Editing a minibinder against a bacterial DUF5615 family PIN-like protein

The target was a DUF5615 family PIN-like protein from bacteria.

Target sequence: MKFLVDAQLPPALALWLREAGHEATHVEDAGLRDAEDGKIWTHALESGAVIMTKDEDFAARSTQVAKAPVIVWLRVGNATNPVLRTWIEAR

Starting binder sequence: MTLKDRLLIKFKKEIDELPYKIGKDVEFRGIVYSDDDKMVIFLGIDLLERFMEVLKENGLTNGNVLLTIDEKPSEDPNNPNSEFTIVLLYIHQ

Computed backbone of the complex, before any changes:
């Protein structure tokens, strides 16, 4: 799968996704570091990427519109990186 | 048969039954245990891929997909490990 990792998530998450065999880019590396949510949304739609985010606004919008990117909404605390890595690496 | 194996069979069955539950919205819930790394991994990112495959195979392409991972912190001071829940949604138009 192809992933776009939002700014509130660490770049390491994109690295772990790539190590697991996915395509993955952090918004900072995609030139979207300071982009508004609408630009990140449009980029994901155009590229067929899954948005990985902590932001409820992406998730809320996906329930209200006809066409959305796939959203992975992480409602987790700051100390959960080892769990996320395990979740990504699980087969 | 391990607990992991039983939960995988349950969740695969629930995903495979999604076409028979067609309505305005389709919801699937999974639970990921965090107090044992082995338990966290049985509902990995491949669940999302399988969900997407089942949707496509059944012509469910007019909706949006949302996956959430929810952390429930432990309230037990002797067991600091969080519980994690995965929710998969297909939001039909």
């Amino acid at each position: 799968m192809k992933f776009l990792v939002d700014a509130q998530l660490p770049p390491a998450l994109a690295l772990w996704l790539r190590e697991a065999g996915h395509e993955a880019t952090h918004v900072e590396d995609a030139g979207l570091r300071d982009a508004e949510d609408g630009k990140i949304w449009t980029h994901a739609l155009e590229s067929g990427a899954v948005i990985m985010t902590k932001d409820e606004d992406f998730a809320a919008r996906s329930t209200q519109v006809a066409k959305a990117p796939v959203i992975v909404w992480l409602r987790v605390g700051n100390a959960t990186n080892p769990v996320l890595r395990t979740w990504i690496e699980a087969r | 048969m391990t607990l992991k194996d039983r939960l995988l069979i349950k969740f695969k069955k629930e995903i495979d039954e999604l076409p028979y539950k067609i309505g305005k919205d389709v919801e699937f819930r999974g639970i990921v245990y965090s107090d044992d790394d082995k338990m966290v991994i049985f509902l990995g990112i491949d669940l999302l891929e399988r969900f997407m495959e089942v949707l496509k195979e059944n012509g469910l392409t007019n909706g949006n997909v949302l996956l959430t991972i929810d952390e429930k912190p432990s309230e037990d001071p002797n067991n600091p490990n969080s519980e994690f829940t995965i929710v998969l949604l297909y939001i039909h138009q």

All structures and effects on binding described here were computed, and should be read as plausible predictions rather than measurements.

1. The starting design served as the first template, the design on which edits were made and against which they were judged. The first candidate carried L66E and D70Q, both in the binder's second strand. L66 had rested against target A59 and I71, and D70 had formed a salt bridge with target R75. The candidate was a far poorer predicted binder and was discarded. It could not be placed reliably on the target. Putting a charge on a nonpolar patch and removing an ion pair were both plausible causes, but their effects could not be separated.

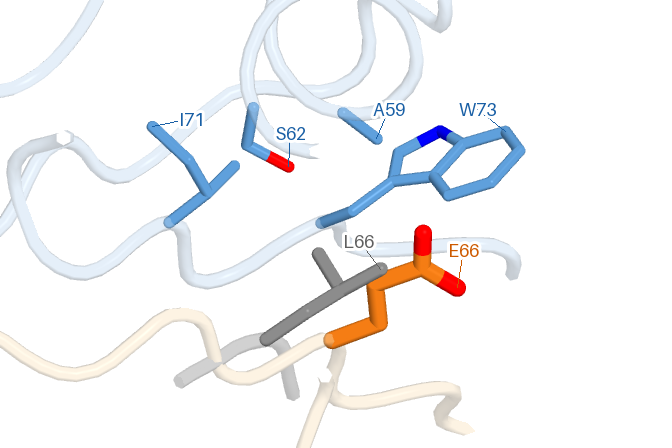
Binder edit L66E is shown with target A59, S62, I71 and W73, with the old side chain in gray, the new one in orange and target residues in blue. Throughout, dashed lines are the polar contacts of just the one model drawn; the description keeps to bonds found in a majority of the models.

2. D5E lengthened an acidic side chain in the binder's first helix, and K24G removed a side chain from a loop. Neither original residue had been in consistent contact with the target. Predicted binding was essentially unchanged, and the template was kept. The new residues also stayed out of the interface, which probably explained the tolerance.

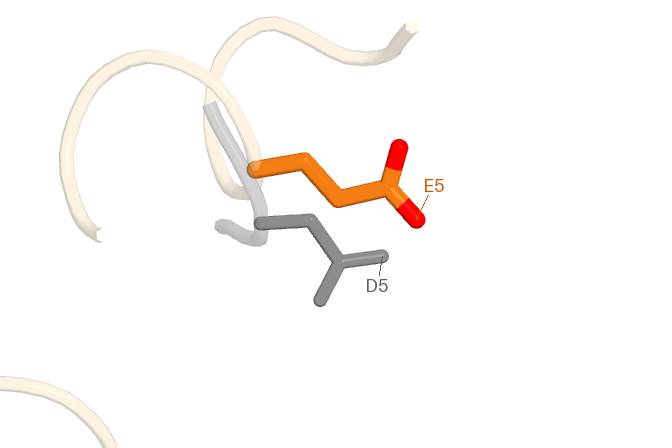
Binder edit D5E is shown, with no target residue near enough to draw.

3. I45A, in the second helix, was combined with L66K. Binder I45 had packed against target F3, W87 and I88 and shared a backbone hydrogen bond with W87, while L66 had covered target A59 and I71. The result was a much poorer predicted binder, and neither edit was retained. No dependable model of the complex emerged. Alanine would fill less of the hydrophobic space than isoleucine, and lysine would bring a charge against nonpolar groups. Charges of both signs at position 66 had now accompanied large losses, suggesting a need for a nonpolar residue, although neither had been tested alone.

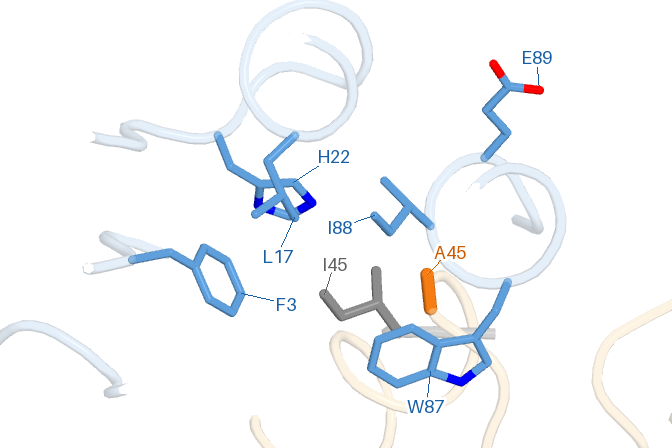
Binder edit I45A is shown in an overlay of the two designs, near target F3, L17, W87 and I88.

4. This candidate paired N64M, in the second strand, with F84V, in the third. Binder N64 had hydrogen-bonded to the backbone of target S62, V65 and A68 and lain against K67 and A68. Binder F84 had touched target V76, T80 and V83. The pair gave a far poorer predicted binder and was dropped. M64 contacted target S62 and T63 without the hydrogen bonds, V84 reached only V83, and binder I91 lost its contact with T63. Methionine lacks the amide that lets asparagine bond to exposed backbone, and valine has less reach than phenylalanine, so either edit could have contributed.

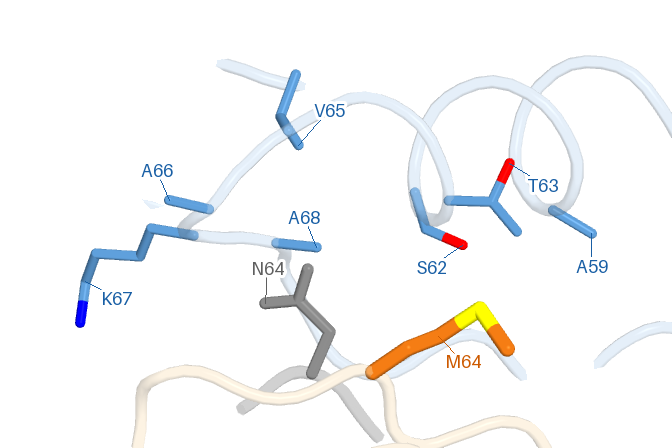
Binder edit N64M is shown with target S62, T63, V65, K67 and A68.

5. I91V shortened a third-strand side chain that had leaned on target T63. The candidate was neither a better nor a poorer predicted binder, so I91 stayed. Valine still reached T63, and binder T68 picked up a contact with target R75. The smaller branched side chain apparently did the same job.

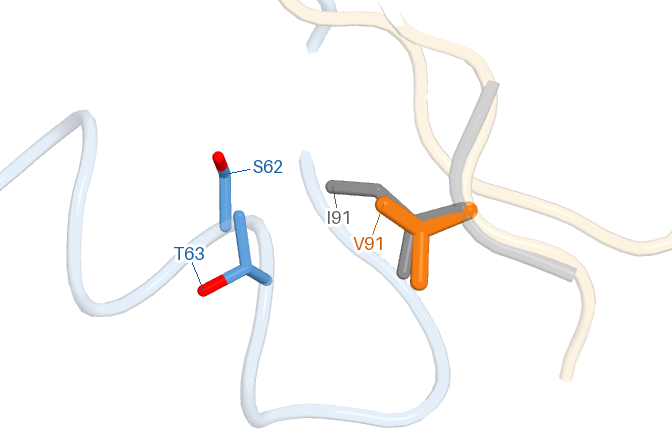
Binder edit I91V is shown beside target S62 and T63.

6. E49K and L67K placed lysines in the second helix and second strand. Binder E49 had touched target M1. L67 had made backbone hydrogen bonds with target I71 and W73, and its side chain had met V72 and W87. This was a much poorer predicted binder, and the template stood. No bound arrangement was predicted with confidence. Burying a charge where the binder and target strands paired seemed the likelier cause, although the charge reversal at position 49 could not be excluded.

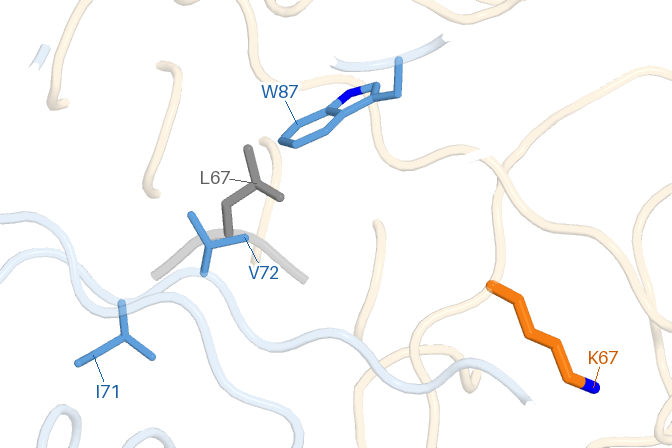
Binder edit L67K is shown in an overlay of the two designs, with target I71, V72 and W87.

7. L3K added a charge to the first helix, and D37L removed one from the second. Neither L3 nor D37 had made a lasting contact with the target. The candidate was a far better predicted binder and became the template, carrying both edits forward. K3 remained outside the interface, but L37 packed against target V76 and W87, and the binder shifted on the target. Binder K38 and F42 now met target W16, and binder I41 met target L74. In exchange, binder L43 and I45 lost their hydrogen bonds to target W87, and I45 no longer lay against it. Leucine probably let the helix settle onto a hydrophobic surface that suited aspartate poorly, but without a separate test the gain belonged to the pair of edits.

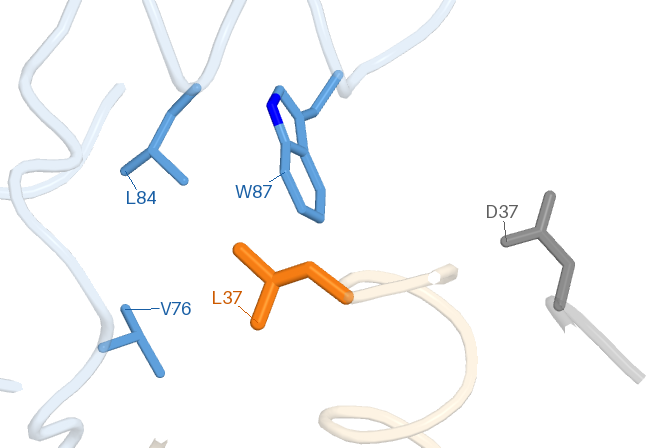
Binder edit D37L is shown in an overlay of the two designs, with target V76, L84 and W87.

8. K38Y was made together with I69E. Binder K38, in the second helix, had lain against target W16. I69, in the second strand, had contacted target L74 and formed backbone hydrogen bonds with W73 and R75. A far poorer predicted binder resulted, and both edits were rejected. Its position on the target was too uncertain to assign contacts. Glutamate may have disrupted the strand pairing by placing a charge beside L74, or the bulky tyrosine may have fitted badly against W16.

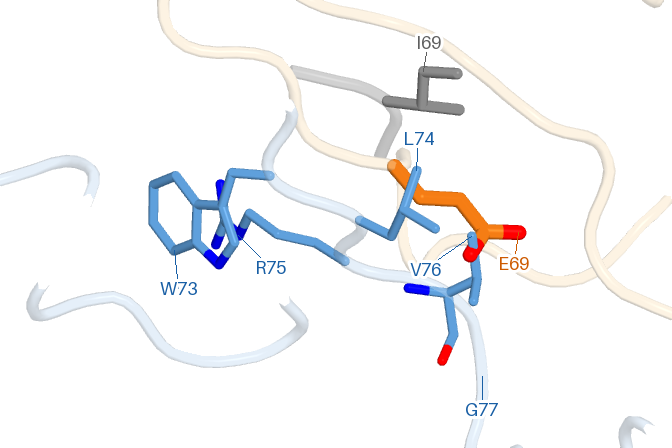
Binder edit I69E is shown in an overlay of the two designs, with target W73 through G77.

9. V87T replaced a methyl group with a hydroxyl in the third strand, where binder V87 had no regular partner on the target. This candidate was a better predicted binder and was adopted as the template. T87 had no such partner either, although binder T68 gained a contact with target R75. That contact had also appeared with I91V, without benefit, so the contacts did not explain the improvement.

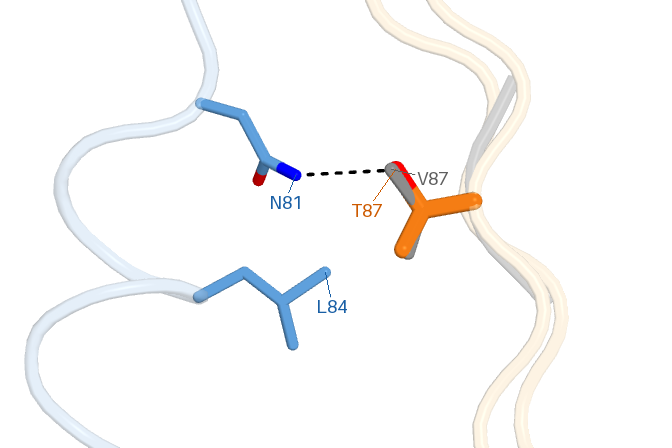
Binder edit V87T is shown in an overlay of the two designs, near target N81 and L84.

10. D25S removed the charge from a binder loop residue that had not consistently reached the target. Predicted binding stayed about level, and the edit was left behind. Serine did not engage the target either, suggesting that this charge mattered little to the interface.

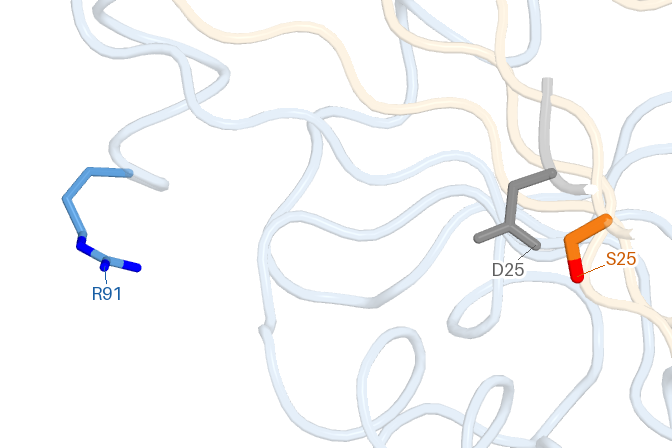
Binder edit D25S is shown near target R91.

11. T68L, in the second strand, was paired with Q93Y, at the binder's C-terminus. T68 had touched target W73 and R75, and Q93 had touched target A66. The candidate was a comparable predicted binder and did not replace the template. Both new residues kept the old contacts, with L68 adding target L84 and Y93 adding target K67. The extra packing may have been too peripheral to matter.

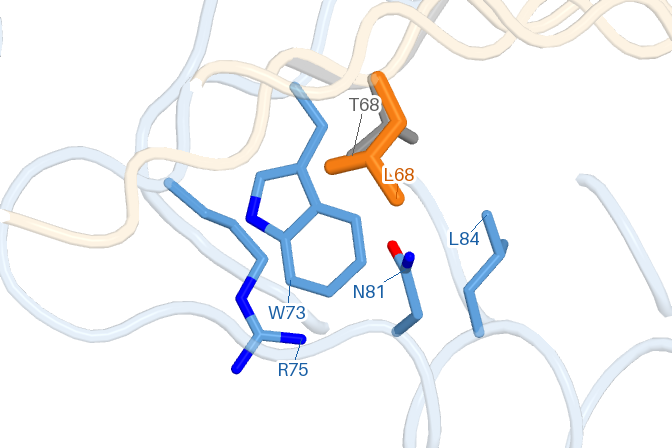
Binder edit T68L is shown with target W73, R75, N81 and L84.

12. P73E changed a binder loop proline that had only grazed target N78. It made no appreciable difference to predicted binding, and proline was retained. The glutamate merely brushed target N81, so the position probably lay too near the rim for its rigidity or charge to count.

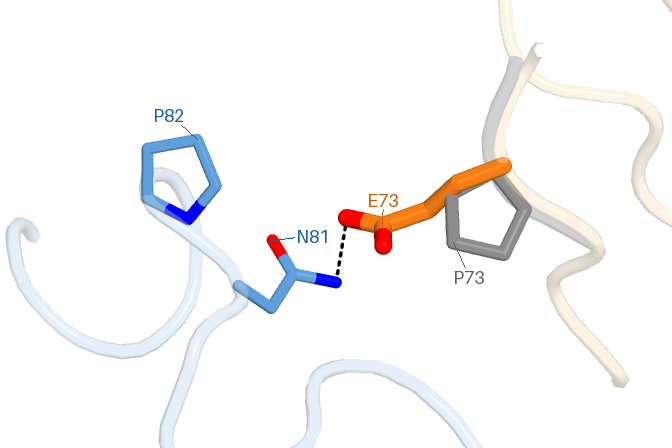
Binder edit P73E is shown in an overlay of the two designs, with target N81 and P82.

13. L55V shortened a second-helix residue that had stood clear of the target. The candidate roughly matched the template as a predicted binder and was set aside. Valine also stood clear, and its weaker preference for helices apparently cost little here.

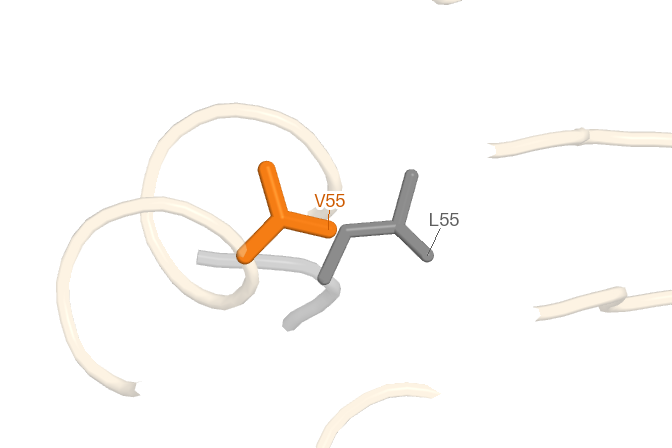
Binder edit L55V is shown, with the target too distant to include.

14. R29Y exchanged a charged side chain for an aromatic one in the binder's first strand, where R29 had lain outside the interface. Predicted binding was much the same, and R29 was kept. Tyrosine found no stable partner on the target, presumably because it was too far away.

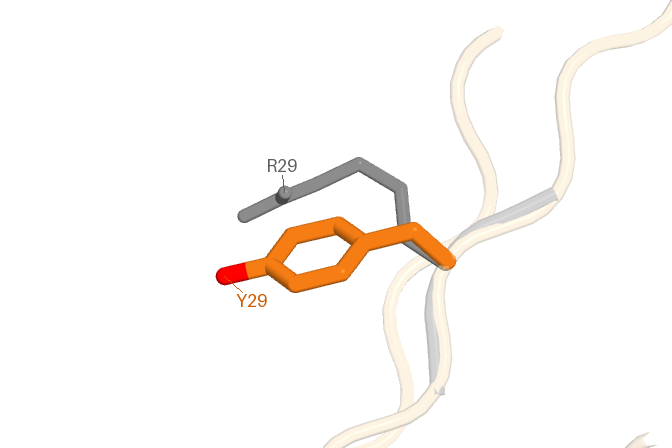
Binder edit R29Y is shown in an overlay of the two designs, with no target residue nearby.

15. L67M altered the second-strand residue that, in this template, contacted target V72 and hydrogen-bonded through its backbone to I71 and W73. The outcome was an equivalent predicted binder, and leucine remained. Methionine preserved these interactions, while binder T68 traded its contact with target R75 for one with L84. Together with the candidate containing L67K, this suggested that nonpolar character mattered more than exact shape at position 67.

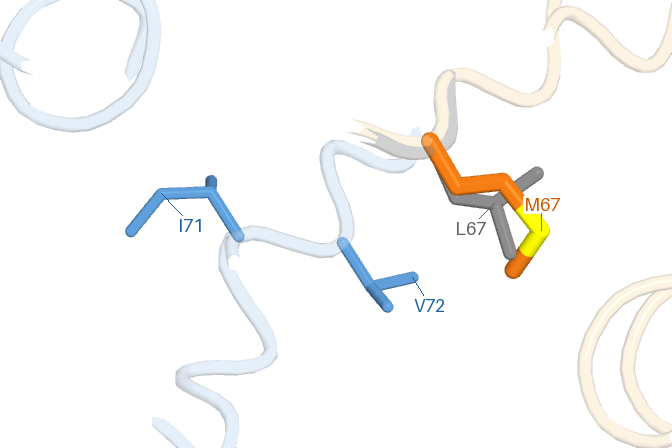
Binder edit L67M is shown with target I71 and V72.

16. K72E reversed a charge at the end of the second strand, where binder K72 had made no persistent target contact. Predicted binding hardly moved, and the edit was not taken up. Glutamate likewise made no such contact, so the position seemed to lie just beyond the paired stretch of strand.

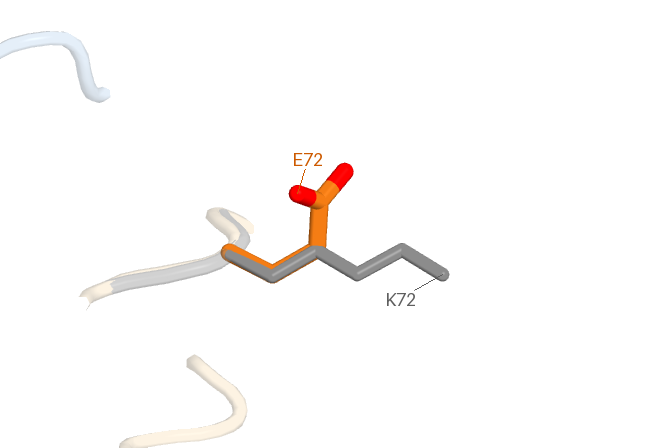
Binder edit K72E is shown in an overlay of the two designs, with no target residue close enough to appear.

The best design overall was candidate 9, which carried L3K, D37L and V87T. It was a far better predicted binder than the starting design, and its interface was modelled with confidence.

Final binder sequence: MTKKDRLLIKFKKEIDELPYKIGKDVEFRGIVYSDDLKMVIFLGIDLLERFMEVLKENGLTNGNVLLTIDEKPSEDPNNPNSEFTITLLYIHQ

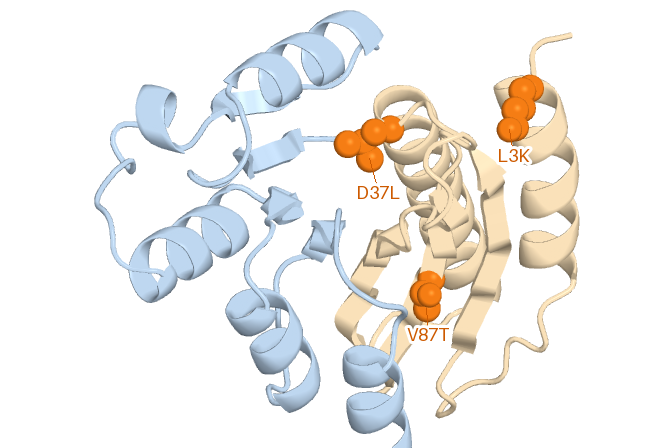
The final complex is shown with the target in pale blue, the binder in pale orange and the side chains changed by L3K, D37L and V87T as orange spheres.

Against this target, the predictions favored a binder strand, V65 to E71, paired through its backbone with target I71, W73 and R75. Nonpolar side chains at binder positions 65, 66, 67 and 69 covered target A59, V70, I71, V72 and L74. Polar residues had specific partners: binder N64 bonded to the backbone of target S62, V65 and A68, and binder D70 formed a salt bridge with target R75. There was room for methionine at binder position 67, leucine at 68, valine at 91 and tyrosine at 93, though none brought a clear gain.

The predictions also favored a largely hydrophobic helix face beside the strand. Binder L37 met target V76, I41 met L74, K38 and F42 met W16, I45 met F3 and M52, and binder L48 and M52 met target V70. Threonine was preferred to valine at binder position 87, for reasons that remained unclear. The changes to avoid, all inferred from paired edits, were chiefly charges at binder positions 66, 67 and 69, a much smaller side chain at 45, and loss of the amide at 64 or the acid at 70.